# Designing a nanobody against Proteic killer suppression protein

The target, Proteic killer suppression protein: MLVIFERDYLKELYDNGQASDKKHRFQPQIVRKYTRVIDLMNEVQNVQTLTQYGSLHYEKLHGDKAGLSSVRVNDQYRIEFREILKGEQTIAEVVSITELSNHYK

The starting nanobody, numbered sequentially rather than by an antibody scheme: QVQLVESGGGLVQPGRSLRLSCAASGYTRRIFLMAWYRQAPGKQRELVASIATGFAPIFADSVKGRFTISRDNGKNTVYLQMNSLKPEDTAVYYCNVRGPSYWGQGTQVTVSS

Predicted starting complex, target first:
Amino acid sequence: MLVIFERDYLKELYDNGQASDKKHRFQPQIVRKYTRVIDLMNEVQNVQTLTQYGSLHYEKLHGDKAGLSSVRVNDQYRIEFREILKGEQTIAEVVSITELSNHYK
Amino acid sequence: QVQLVESGGGLVQPGRSLRLSCAASGYTRRIFLMAWYRQAPGKQRELVASIATGFAPIFADSVKGRFTISRDNGKNTVYLQMNSLKPEDTAVYYCNVRGPSYWGQGTQVTVSS
């Protein structure tokens, strides 16, 4: 499915293995897992297929992050994203990555 | 030009087995994910099984424990082993790579007495 990056560092992590921004320096292991999850997102048909990967722990977020969804990278980090519906779709085929987020924040 | 060719479909009795193969050709990049879908008449196409580098294979609930999926990276080939077949498994089975982009022509599986 189509993956869009909402922030430069998210794209740089995927393309280059690191961000130029000092605020977004992650351990190499985290970047590899992040990249593998983005690869999966690019290769599945839609979000419904993505949700079937149990290790990702897909969930819709609530409260201040209502309208976002997340998948797990590891015990500390999640990928947060928007699901973009077009026309009369009920299942998204486009996702927009908003953050590589620490789980406890 | 990418081509996907499915094979191994047929007519079998309930409780029997079939093995489906899908050969991918014309790829210039390593295939990350390969999947099997099926479509019965009058129904939407559904995911049956998927295998992706670095992830455990996934299966539709209706086939868990009966079907297995494997791949041969040297040949860009994916296999679906279908055991304990039921009439409900009757469908056209499609091979897929890269989401909506590349589909095989399909192979018919019919499970009937």
């Amino acid at each position: 499915m189509l993956v869009i990056f909402e922030r430069d560092y998210l794209k740089e992590l995927y393309d280059n293995g690191q961000a130029s921004d000092k605020k977004h320096r992650f351990q190499p292991q985290i970047v590899r897992k992040y990249t593998r999850v983005i690869d999966l997102m690019n290769e599945v048909q839609n979000v419904q297929t993505l949700t079937q990967y149990g290790s990702l722990h897909y969930e819709k977020l609530h409260g201040d992050k209502a309208g976002l969804s997340s998948v797990r990278v590891n015990d500390q980090y999640r990928i947060e994203f928007r699901e973009i519906l077009k026309g009369e779709q009920t299942i998204a085929e486009v996702v927009s990555i908003t953050e590589l987020s620490n789980h406890y924040k | 030009q990418v081509q996907l060719v499915e094979s191994g479909g047929g007519l079998v009795q309930p409780g029997r087995s079939l093995r489906l193969s899908c050969a991918a050709s014309g790829y210039t990049r390593r295939i990350f994910l390969m999947a099997w879908y099926r479509q019965a008449p009058g129904k939407q196409r559904e995911l049956v099984a998927s295998i992706a580098t670095g992830f455990a294979p996934i299966f539709a609930d209706s086939v868990k424990g009966r079907f297995t999926i494997s791949r041969d990276n040297g040949k860009n080939t994916v296999y679906l082993q279908m055991n304990s077949l039921k009439p409900e498994d009757t469908a056209v089975y499609y091979c897929n790579v890269r989401g909506p982009s590349y589909w095989g022509q399909g192979t018919q599986v019919t499970v009937s007495s």

Every structure and binding effect described here was predicted by computation, not measured.

## CDR1 and the target helix

The first variant changed the binder's F to Y at position 32 and L to G at position 33. F32 had rested against target R36, D39, L40 and E43, and L33 against E43. The pair was predicted to bind far worse, so the starting design remained the baseline. No reliable pose emerged. An added hydroxyl might have been hard to bury, or glycine might have loosened the loop.

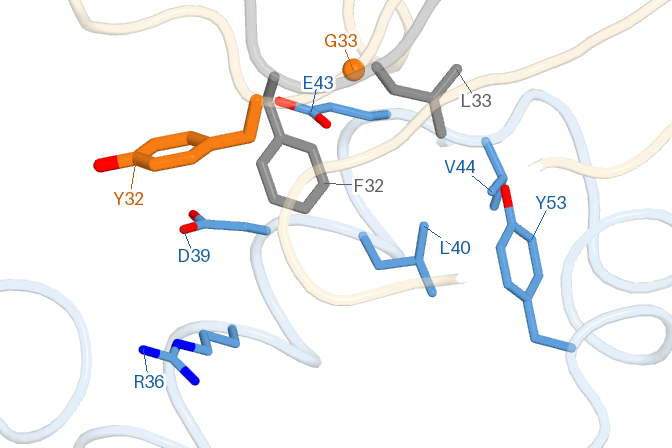
F to Y at position 32 and L to G at position 33 near target R36, D39, L40 and E43, with old side chains gray, new ones orange and target residues blue. Each close-up shows one of several predicted models, with close polar atoms joined by dashes; the description keeps to bonds found in a majority of the models.

Next came F to L at position 32 and I to Y at position 58, where the CDR2 isoleucine had touched target Q52 and Y53. These mutations were expected to hurt greatly. The binder could not be placed with confidence, perhaps because leucine covered too little of the helix or tyrosine needed too much room.

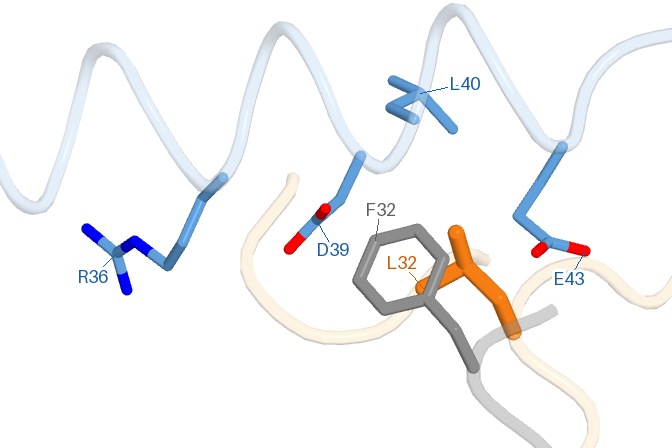
F to L at position 32, beside target R36, D39, L40 and E43.

F to M at position 32 was paired with R to Q at position 98, a CDR3 residue that had lain against target E43. The combination was predicted to be highly damaging, and its pose was uncertain. It gave up both a flat ring and a positive charge beside an acidic residue, either of which could have mattered.

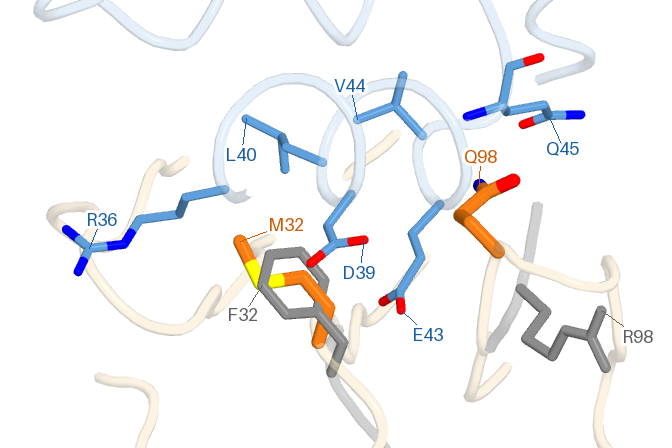
F to M at position 32 and R to Q at position 98, near target L40, E43 and Q45.

Another variant combined F to I at position 32 with T to Q at position 53, where the binder's threonine had only grazed target R36. It was expected to reduce affinity sharply. There were no dependable contacts to explain the loss.

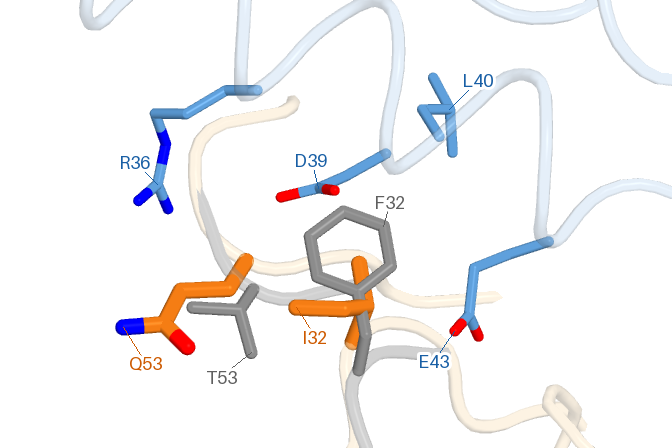
F to I at position 32 and T to Q at position 53, near target R36, D39, L40 and E43.

F to I at position 32 was then tried with P to E at position 100, whose proline had brushed target Q45. This variant was predicted to bind worse. I32 retained target D39 and E43 and made a backbone hydrogen bond to E43, but missed R36 and L40, while E100 still only brushed Q45. Binder L33 gained a backbone hydrogen bond to E43 and A52 met target Y53, whereas binder Y37 and N96 lost Q45. Isoleucine probably spanned the helix less well than a ring.

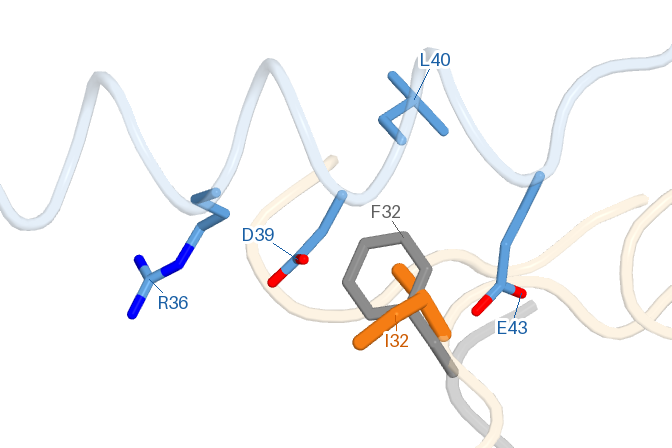
F to I at position 32, facing target R36, D39, L40 and E43.

## CDR2 and CDR3

Still on the starting design, F to Y at position 55 accompanied I to Q at position 58. F55 had nestled among target R36, V37, L40, Y53 and L56, and I58 against Q52 and Y53. The mutations were predicted to be very harmful and left no trustworthy pose. Both added polar groups, which this largely hydrophobic patch may have accommodated poorly.

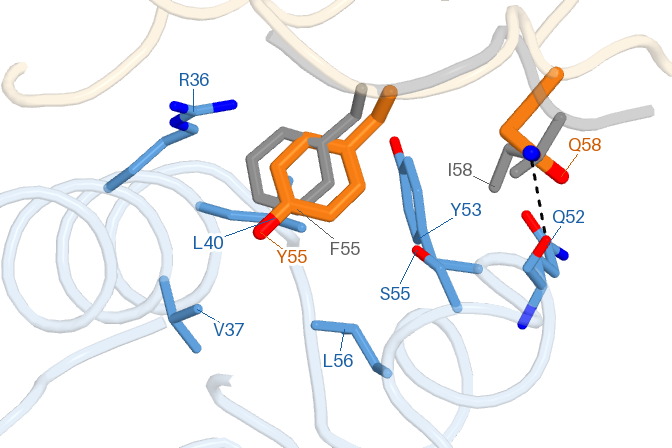
F to Y at position 55 and I to Q at position 58, near target V37, L40, Q52 and Y53.

The next variant changed S to A at position 50 and G to P at position 99. S50 had hydrogen-bonded to target Y53, and the G99 backbone to target Q45 and the backbone of E43. It was predicted to bind far better and became the baseline. A50 barely reached Y53, P99 pressed against E43, and binder Y37 and N96 lost their Q45 contacts. Since hydrogen bonds were lost, the gain may have come from proline packing and stiffening CDR3, or from alanine being easier to bury. Neither mutation was tested alone.

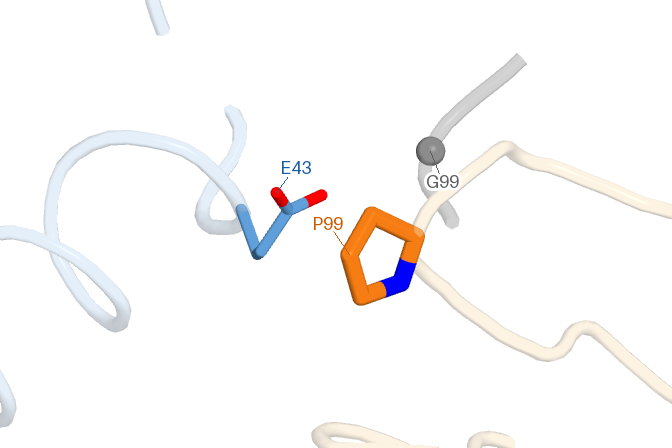
G to P at position 99 beside target E43, with the old binder laid onto the new pose.

On this baseline, F to Y at position 32 was combined with P to L at position 99. F32 had still covered target R36, D39, L40 and E43, and P99 had touched E43. The pair was expected to hurt badly, and no clear pose was found. The hydroxyl may have been unwelcome, as in the first variant, or CDR3 may have needed proline's rigidity.

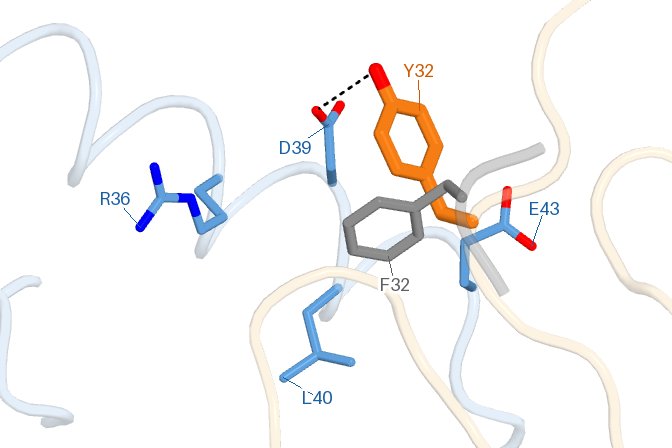
F to Y at position 32, beside target R36, D39, L40 and E43.

F to N at position 55 came with R to W at position 98. F55 had contacted target R36, V37, L40 and Y53, while R98 had held E43 through packing, a salt bridge and a hydrogen bond to its backbone. The variant was predicted to bind far worse. The binder adopted a different pose, with N55 touching target I84 and hydrogen-bonding to the L85 backbone, and W98 meeting target L2 and V94. Removing two anchors probably made the original site unattractive.

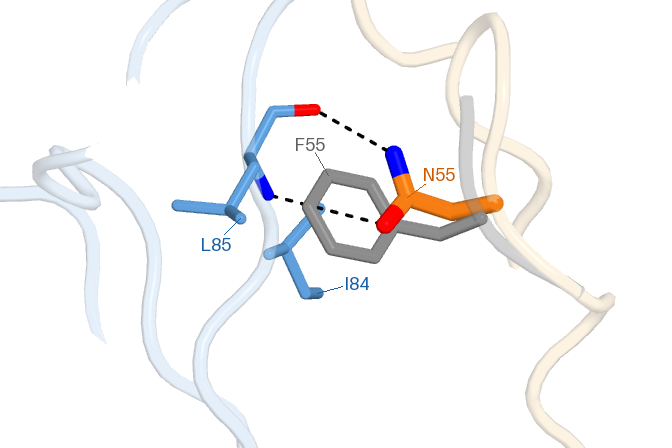
F to N at position 55 near target I84 and L85, with the old binder laid onto the new pose.

## CDR1 and CDR2 around target R36 and L40

L to Y at position 33 was introduced with G to Y at position 54. L33 had only skimmed target E43 and Y53, and G54 had made no steady contact. The mutations were expected to enhance affinity and joined A50 and P99 in the baseline. Y33 lay against target L40 and E43, Y54 lay against R36, and binder Y37 regained Q45. The two rings plausibly covered surface that the smaller residues had left unused.

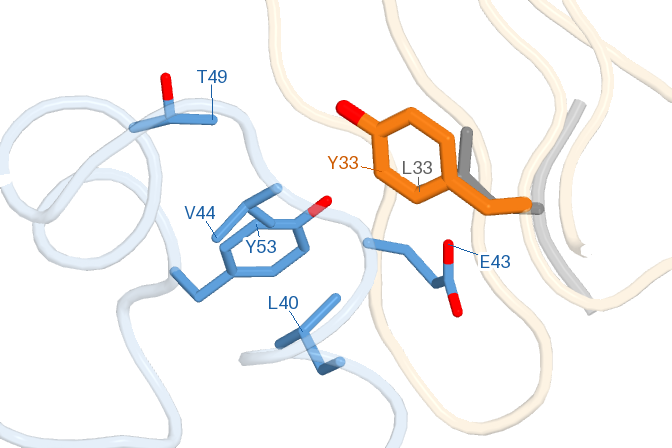
L to Y at position 33, near target L40, E43, V44, T49 and Y53.

Then came F to S at position 55 and I to L at position 58, replacing the ring on target R36, V37, L40 and Y53 and the branched side chain on Q52 and Y53. This was predicted to be severely damaging, with no credible pose. Serine likely left the hydrophobic patch unfilled, although leucine's different shape could also have contributed.

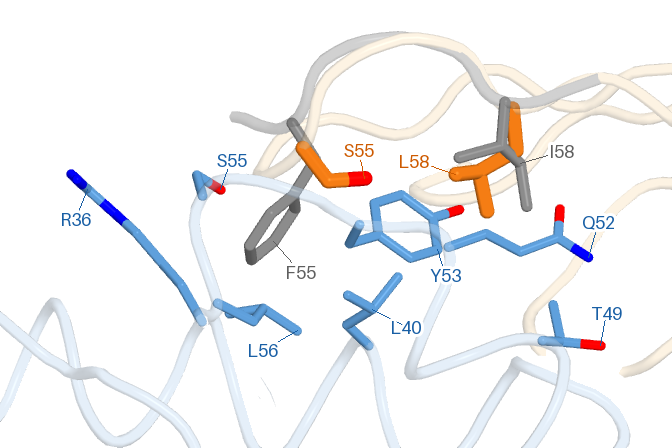
F to S at position 55 and I to L at position 58 near target L40, Q52 and Y53, with the variant laid onto the earlier pose.

Y to H at position 33 and Y to E at position 54 replaced the tyrosines on target L40 and E43 and on R36, respectively. The variant was predicted to bind far worse. H33 kept E43 but lost L40, while E54 touched R36 and formed salt bridges with target R32 and R36. Those charge pairs apparently did not make up for the lost tyrosine packing, perhaps because water competes well for surface charges.

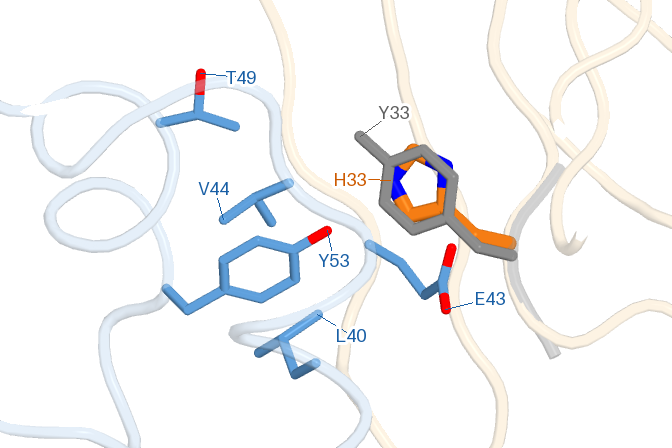
Y to H at position 33, near target L40, E43 and Y53.

## Target E43 and the surrounding binder loops

F to D at position 59 was paired with P to N at position 99. F59 had scarcely touched target Q52, and P99 had rested on E43. The pair was expected to hurt. D59 stayed marginal, and N99 packed against E43 and hydrogen-bonded to it and to the target N42 backbone, but binder R98 lost its salt bridge. A more flexible CDR3 may have held the arginine less well.

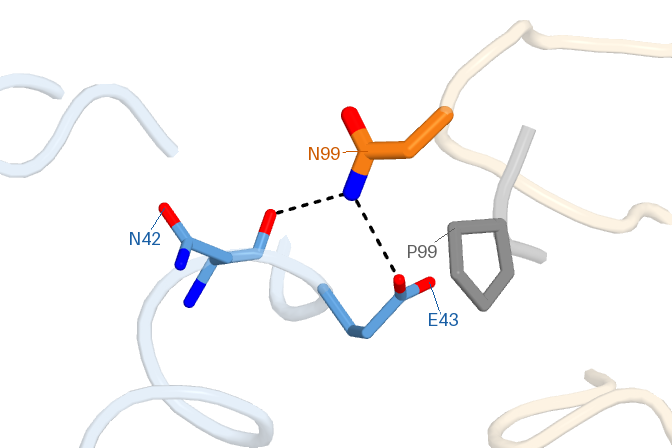
P to N at position 99, beside target N42 and E43.

Y to G at position 54 and P to S at position 99 replaced the rings touching target R36 and E43. They were predicted to be harmful. G54 made no lasting contact, and although S99 hydrogen-bonded to E43, the R98 salt bridge disappeared again. This repetition suggested that proline helped position R98, though losing Y54 may also have been costly.

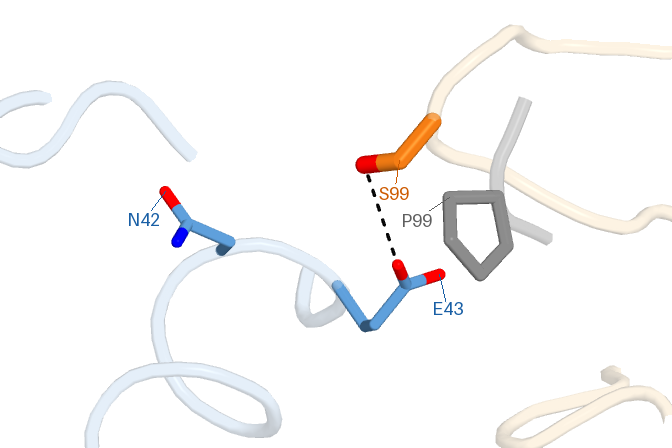
P to S at position 99, beside target N42 and E43.

Another variant changed Y to F at position 33, which had touched target L40 and E43, and Y to S at position 54, which had touched R36. It was expected to reduce affinity greatly. S54 still met R36, but F33 kept only E43. Like histidine, phenylalanine lost L40, hinting that tyrosine's hydroxyl helped seat the ring, although position 54 changed in both variants.

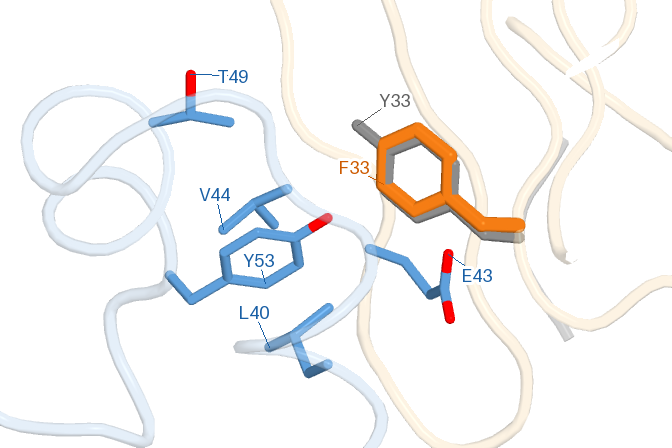
Y to F at position 33, near target L40, E43 and Y53.

Y to D at position 54 and F to L at position 55 replaced the adjacent rings that together had covered target R36, V37, L40 and Y53. The variant was predicted to bind far worse, and its placement was unresolved. A negative charge near R36 and a smaller hydrophobic side chain seemed poor substitutes for two aromatic surfaces.

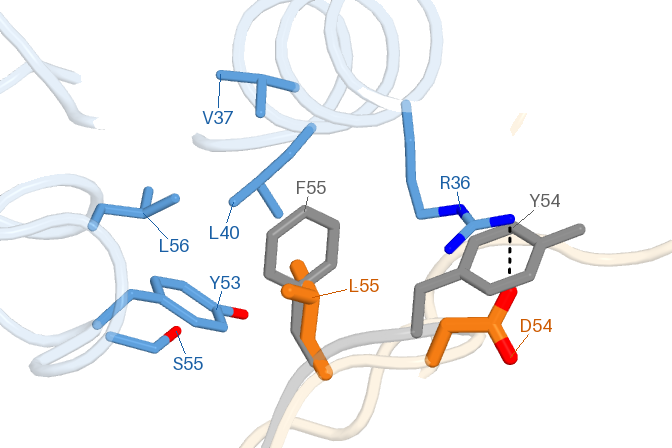
Y to D at position 54 and F to L at position 55, near target R36, V37, L40 and Y53.

I to K at position 58 and P to K at position 99 altered the contacts with target Q52 and Y53 and with E43, respectively. The mutations were predicted to be highly damaging and gave no reliable pose. Any attraction between lysine and E43 was perhaps outweighed by losing proline or by placing a charge against Y53.

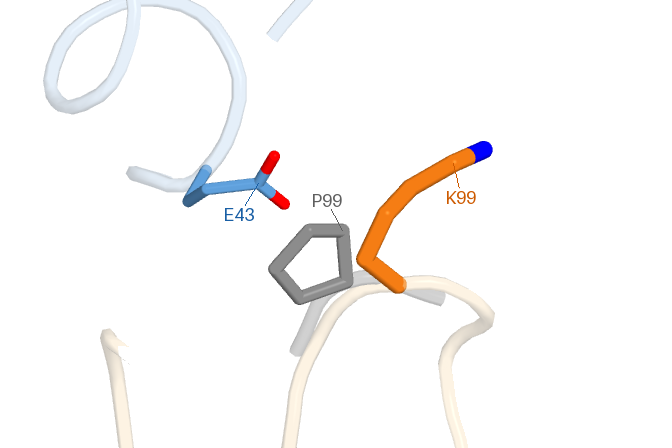
P to K at position 99 beside target E43, with the variant laid onto the earlier pose.

## The whole interface

The best design carried S to A at position 50, G to P at position 99, L to Y at position 33 and G to Y at position 54. It was predicted to bind far better than the start, with a confidently modelled interface.

Its sequence: QVQLVESGGGLVQPGRSLRLSCAASGYTRRIFYMAWYRQAPGKQRELVAAIATYFAPIFADSVKGRFTISRDNGKNTVYLQMNSLKPEDTAVYYCNVRPPSYWGQGTQVTVSS

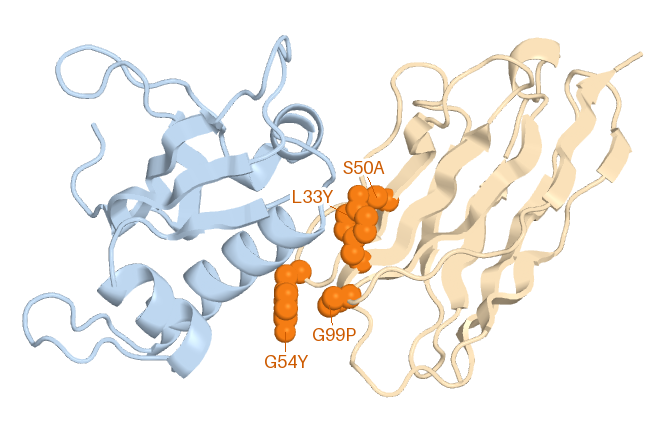
The final complex, with the target pale blue, the binder pale orange and side chains that differ from the start as orange spheres.

The predictions favored aromatic cover for the target helix: binder F32 on D39, L40 and E43, Y33 on L40 and E43, Y54 on R36, and F55 on R36, V37, L40 and nearby Y53. Alongside these, hydrophobic I58 met target Q52 and Y53, and framework Y37 packed against and hydrogen-bonded to target Q45. In CDR3, they favored positively charged R98 and rigid P99 at target E43, with the proline introduced together with the small A50 in CDR2.

They disfavored replacing F32 or F55, even with tyrosine, and trading the rings at positions 33, 54 and 99 for other side chains, even when new hydrogen bonds or salt bridges formed. Because every variant carried two mutations, these preferences for individual positions remained inferences.